Mutating a minibinder against ribosome-binding factor A

The target was ribosome-binding factor A from a Gammaproteobacteria bacterium: MSSIHLNQIRPDSSSNRTRKVGSVVHQALSQILQTSISDPRISRTTITEVELSKDMKHARVFLTSTESRDVLQASVDHLNRAKSYIRHCLSDHLELKYTPALRFFADDLPSRSARVLQLIDETAKLSK

The starting binder was: QSLYEALAIPFGTEEDRLLFVEVAEDYLWFYGGIDEDEEEEGEGEDARIKRDFRRAIRSLRRNISGPNKITAAADLYRAFVRFMRRFVQ

A model of the two together, with the target as the first chain:
């Protein structure tokens, strides 16, 4: 073995694939929501984050809106009713081998749930 | 016990218990890989933990305002912790 190839440009390639795919999914979903969904409430929402599961089979899509919280929640509910259609549109955009299943959330869910999740996480770590 | 006292505060209102159910359902779906129409089958530890978690979620939902609401929330908390240890930690 005459040499070792140092690959300093791939420090995160295998561990960050979900983040890279998440960014591509984010861009595609933003376009789909603007062009393929006719509800005016959807036109006033913005995708703030897309989070893929480790196996990339599931995607959390977080939304915000300049409208009231009730309008935001109605938009979230509408998108969840249409998630199979949106997933189909996404598959056409990305040509992924497996298109992640989608669920839509208001982007305040992490802050609203933070206390109970912190308790659960701390308890789960203590039993080690 | 102090743990049960700590649990009573975050699960004291119906709104808090509904939020707990919503978060638990998200974790089962996102980290457990359970699609909406999928039933968890199998005999392994992983399958058992997921089934117990789903059962506890359903139990709290059924008991959201009933006399067993705090017991159901405590059961979900324990199932959630086991799930976290196996699938999220």

All structures and effects described here were computed, by predicting each complex and scoring its interface, and none was measured.

The first variant was Trp29→Asp/Phe80→Tyr. The binder's Trp29, in helix 2, lay against target strand residues His58, Ala59, Ala101, Leu102 and Arg103, while its Phe80, in helix 4, touched target Ile120. The result was a large predicted loss. The binder could no longer be placed reliably, plausibly because a small carboxylate cannot cover the surface that an indole does.

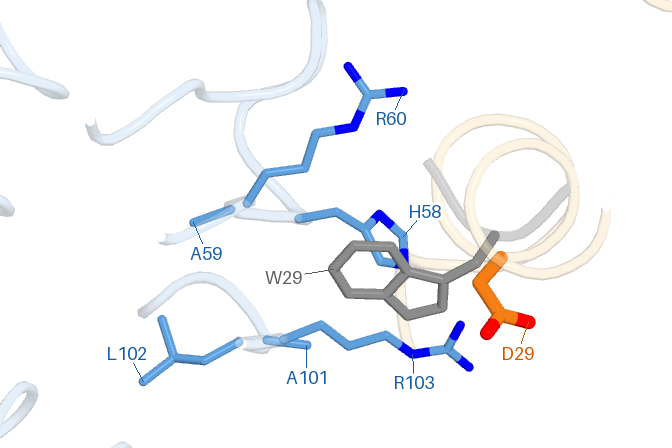
Trp29→Asp laid onto the earlier pose near target His58, Ala59 and Arg103, with the old side chain gray, the new one orange and target residues blue. Here and below, any dashes link polar atoms that lie close in one sampled model; the text counts only contacts that most of the models share.

Ile9→Phe/Leu19→Ala changed a helix 1 residue that grazed target Arg115 and a helix 2 residue resting on target Arg112. It was inferior to the starting design by the score. Phe9 found no lasting partner, Ala19 still reached Arg112, and binder Tyr77 lost its hydrogen bonds to target Leu119 and Thr123. Those losses may have outweighed gains elsewhere.

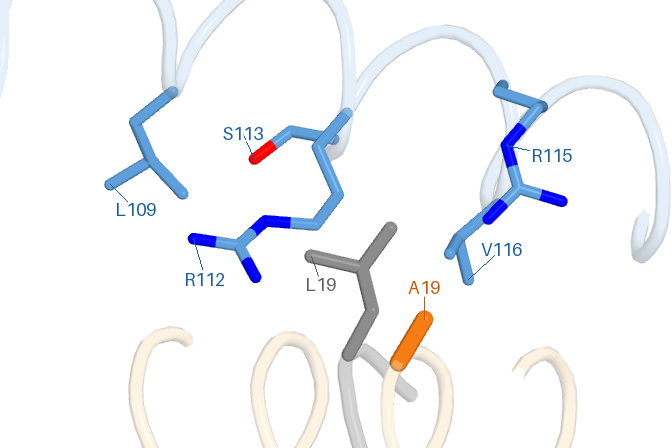
Leu19→Ala near target Arg112, Arg115 and Val116.

Val21→Ile/Trp29→Phe altered a helix 2 position without steady contacts and the tryptophan on the target strands. The pair was predicted to destabilize the complex severely. Phe29 settled against target Leu52, Ser53, His58 and Arg60, and the shifted binder lost contacts with target Val116 and Leu117. The smaller ring probably could not hold the original placement.

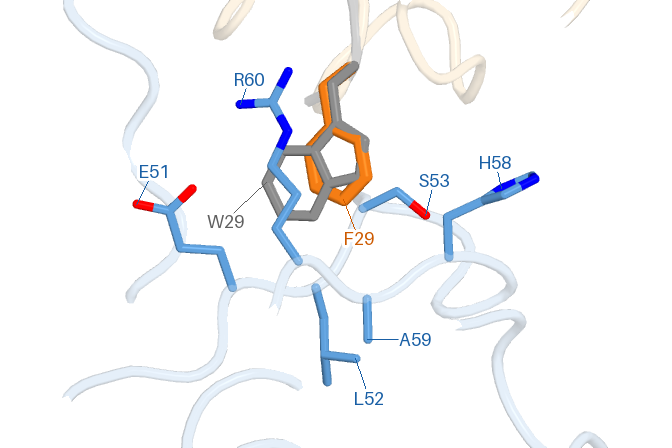
Trp29→Phe near target Leu52, Ser53, His58 and Arg60, with the old binder laid onto the new pose.

Gln1→Met/Glu36→Val replaced two loop residues, the first free of the target and the second salt-bridged to its Lys83 and Arg103. This brought a predicted gain and became the working design. The bridges disappeared, Met1 brushed target Leu126 and Ser127, and the pose shifted, bringing binder Ala6, Leu7 and Pro10 onto target Leu126, Thr123 and Leu119, respectively. Engaging helix 1 apparently more than repaid the lost contacts.

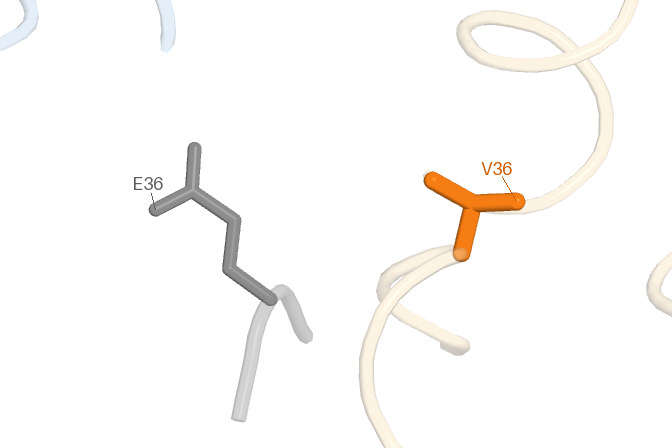
Glu36→Val, with the old binder laid onto the new pose and no target residue near enough to draw.

In that pose, neither residue changed by Ile9→Arg/Val81→Thr, in helices 1 and 4, held a steady target contact. The variant was superior by the score, and both mutations were carried forward. Arg9 stayed unengaged and Thr81 only skimmed target Ile120, but binder Pro10, Asp16 and Leu19 picked up target Leu126, Leu119 and Arg115, respectively. Any benefit therefore seemed indirect.

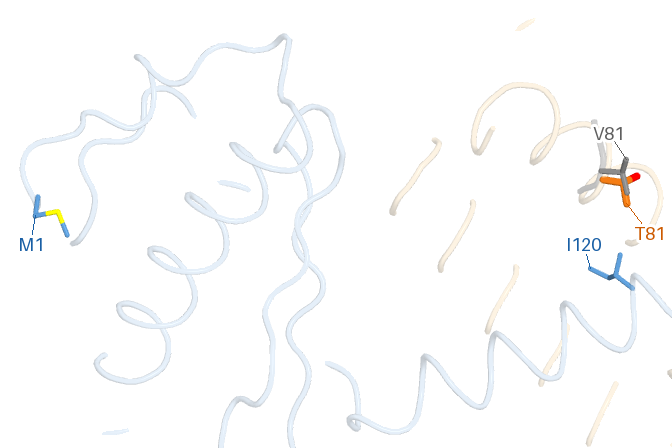
Val81→Thr with target Met1 and Ile120.

Next came Met1→Phe/Phe20→Leu. The binder's Met1 now leaned on target Leu126, and its Phe20, in helix 2, covered target Val116 and Ile120. The change was expected to reduce affinity. Phe1 made no stable contact, Leu20 hardly reached its partners, and binder Ala6 and Leu7 lost contacts as the pose moved. Leucine may have been too small for this hydrophobic patch.

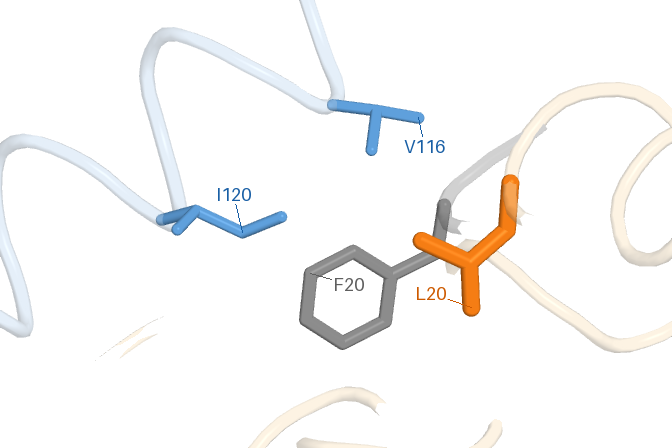
Phe20→Leu beside target Val116 and Ile120.

Pro10→Val/Leu18→Glu exchanged a helix 1 proline touching target Leu119, Glu122 and Leu126, and a helix 2 leucine outside the interface. Predicted to stabilize the complex, it became the working design. Val10 kept Leu119 and Glu122, while Glu18 remained unengaged. Binder Met1 gained a backbone hydrogen bond with target Leu126, and binder Leu3 and Ala6 reached target Ser127 and Thr123. Removing proline's backbone constraint perhaps let helix 1 lie closer along the target helix.

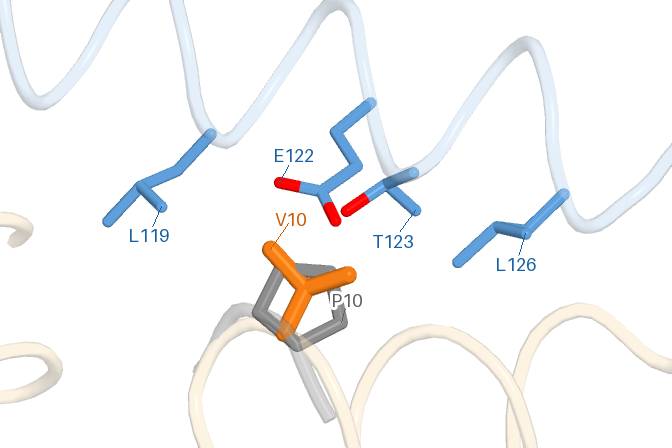
Pro10→Val among target Leu119, Glu122, Thr123 and Leu126.

Glu22→Gln/Phe80→Arg involved a helix 2 salt bridge to target Arg112 and the ring against target Ile120. These mutations were expected to hurt. Gln22 hydrogen-bonded to Arg112 and Arg80 still met Ile120, but binder Phe20 and Met84 lost target Val116 and Leu117, respectively. Either removing the charge pair or placing a charge beside nonpolar surface could have been responsible.

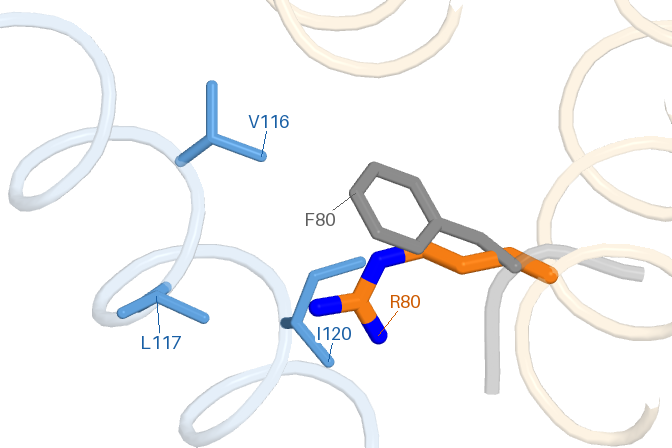
Phe80→Arg near target Val116, Leu117 and Ile120.

Val10→Pro/Arg78→Leu restored proline where valine touched target Leu119 and Glu122, and replaced a helix 4 arginine with no regular partner. A predicted loss followed. Pro10 retained only Leu119, and binder Met1 and Leu3 let go of target Leu126 and Ser127. This supported the idea that proline hindered the seating of helix 1, although position 10 was never changed alone.

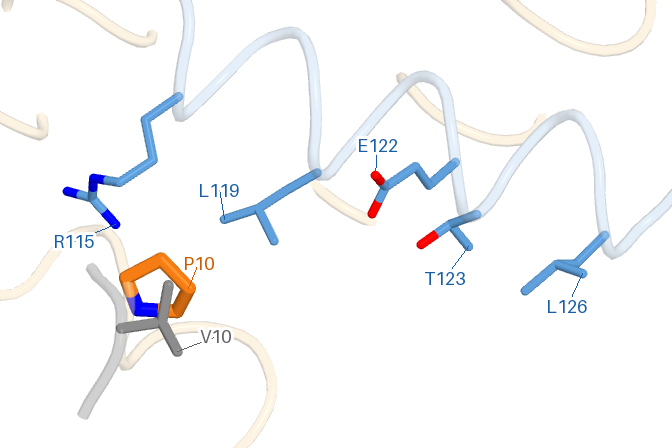
Val10→Pro near target Leu119, Glu122 and Leu126.

In Met1→Gln/Arg9→Leu, both original residues faced target Leu126, the methionine with packing and a backbone hydrogen bond, the arginine only glancingly. The score was essentially unchanged, so the working design stood. Gln1 kept the packing without the hydrogen bond, and Leu9 remained marginal, suggesting that neither that bond nor the charge mattered much.

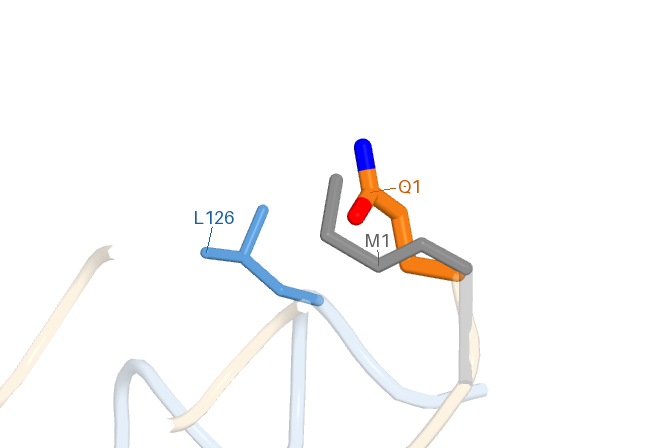
Met1→Gln beside target Leu126.

Met1→Gln/Met84→Leu paired the same terminal mutation with one in helix 4, where Met84 spanned target Leu117 and Ile120. Predicted affinity stayed about level. Gln1 again lost the hydrogen bond, and Leu84 held only Leu117. Other binder residues around target Ile120 may have made that contact dispensable.

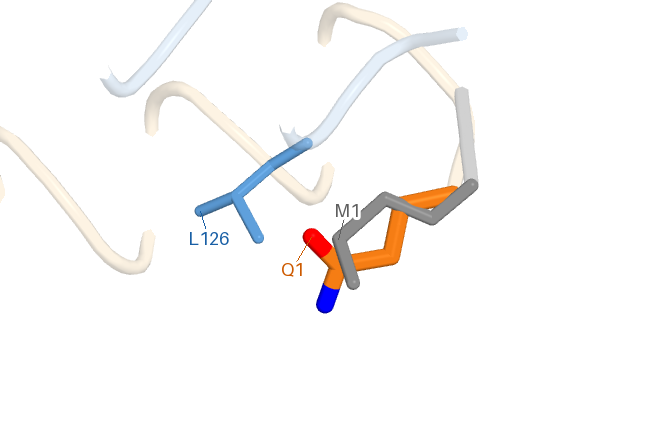
Met1→Gln in this variant, with target Leu126.

Leu19→Asp/Tyr77→Arg put charges where leucine lay against target Arg112, Arg115 and Val116 and a helix 4 tyrosine against target Ile120 and Thr123. It was expected neither to help nor to hurt, and was not kept. Asp19 formed a salt bridge with Arg112, while Arg77 scarcely reached the tyrosine's partners. The new charge pair may have offset the lost packing.

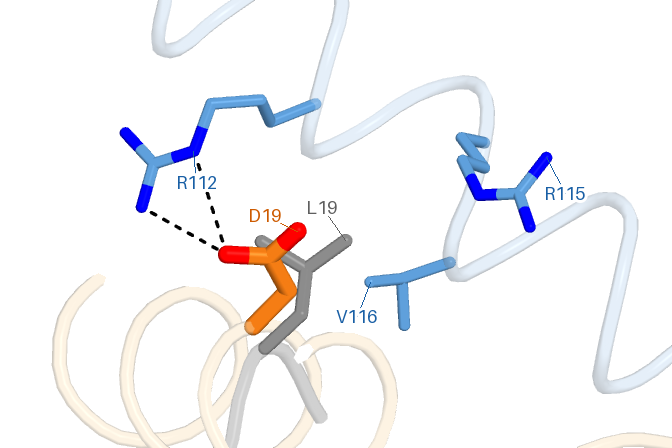
Leu19→Asp with target Arg112, Arg115 and Val116.

Within helix 1, Tyr4→Arg/Leu7→Val changed a tyrosine without persistent contacts and a leucine resting on target Thr123. The variant was comparable by the score and was left behind. Arg4 found no partner and the shorter Val7 just grazed Thr123, so this contact probably contributed little by itself.

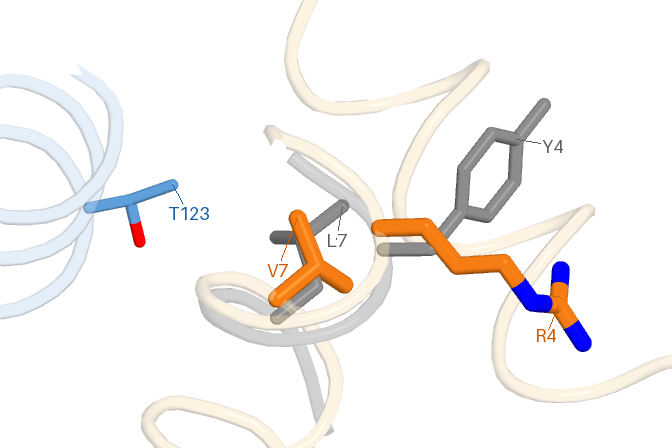
Leu7→Val and Tyr4→Arg, with target Thr123.

Glu25→Gly/Tyr27→Phe altered helix 2 residues in light contact with the target, the glutamate with Arg103 and the tyrosine with Arg60 and Leu117. There was no appreciable predicted change, and the working design remained. Gly25 stayed peripheral, while Phe27 nestled against target Ile9 and Leu117. Better packing might have been cancelled by glycine's low helix propensity.

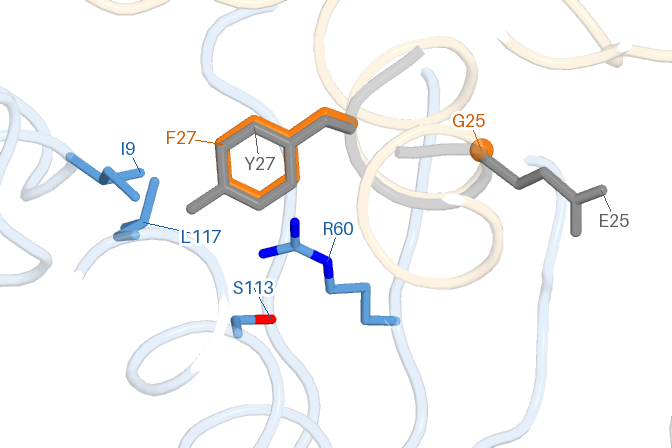
Tyr27→Phe and Glu25→Gly, with target Ile9, Arg60 and Leu117.

Trp29→His/Thr81→Ile replaced the indole on the target strands and the threonine at the edge of target Ile120. It was far inferior by the score. His29 touched target His58, Leu102 and Arg103 and hydrogen-bonded to the Ala59 backbone, but missed Ala101, and binder Phe30 lost His58. Ile81 remained marginal. A polar bond seemed a poor substitute for tryptophan's broad surface.

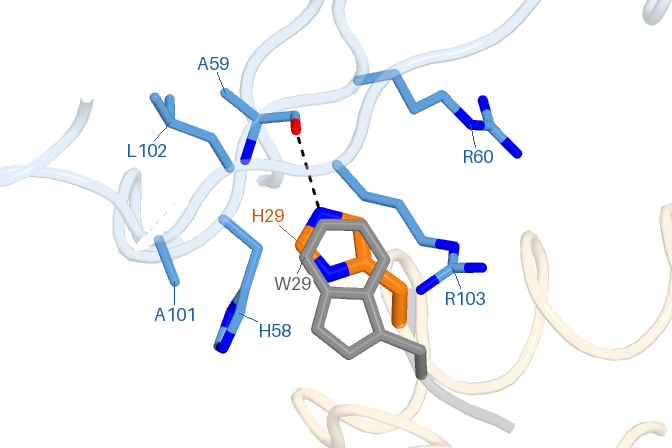
Trp29→His among target His58, Ala59, Ala101, Leu102 and Arg103.

Asp26→Leu/Asp35→Glu changed a helix 2 aspartate that paired with target Arg60 and touched target Phe105, and a loop aspartate paired with target Arg103. It was expected to reduce affinity sharply. Glu35 preserved its salt bridge, whereas Leu26 could only lie against target Arg60, Phe105 and Leu109, and binder Trp29 lost target Ala59. Depriving Arg60 of its countercharge was the likelier cause.

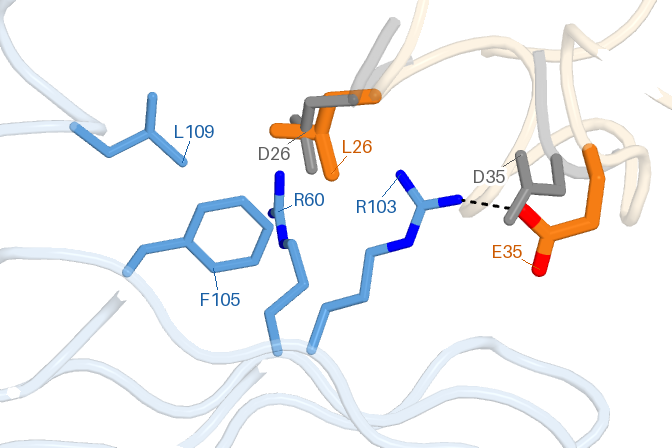
Asp26→Leu and Asp35→Glu, with target Arg60, Arg103, Phe105 and Leu109.

The best design overall, far superior to the start by the score, carried Gln1→Met/Ile9→Arg/Pro10→Val/Leu18→Glu/Glu36→Val/Val81→Thr: MSLYEALARVFGTEEDRELFVEVAEDYLWFYGGIDVDEEEEGEGEDARIKRDFRRAIRSLRRNISGPNKITAAADLYRAFTRFMRRFVQ

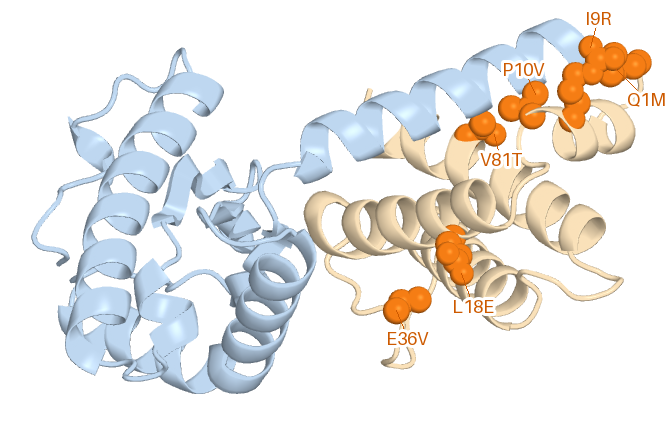
The final complex, with the target pale blue, the binder pale orange and side chains that differ from the start as orange spheres.

Because mutations came in pairs, the preferences of single positions remained inferences. On the target's strands, the predictions favored a binder with tryptophan at 29, beside Phe30, and a carboxylate at 26 facing target Arg60. Every variant that put Asp, Phe or His at 29, or Leu at 26, suffered a large predicted loss.

Along the target's helix, they favored large nonpolar rings at binder positions 20 and 80 around target Val116 and Ile120, an acid at 22 opposite target Arg112, and helix 1 seated against the target stretch from Leu119 to Ser127, with valine at 10. Shrinking position 20, neutralizing 22 while charging 80, and restoring proline at 10 were changes to avoid. Binder positions 4, 7, 25, 27, 77 and 84 appeared more forgiving, while 19 seemed to accept either leucine for packing or aspartate for charge pairing.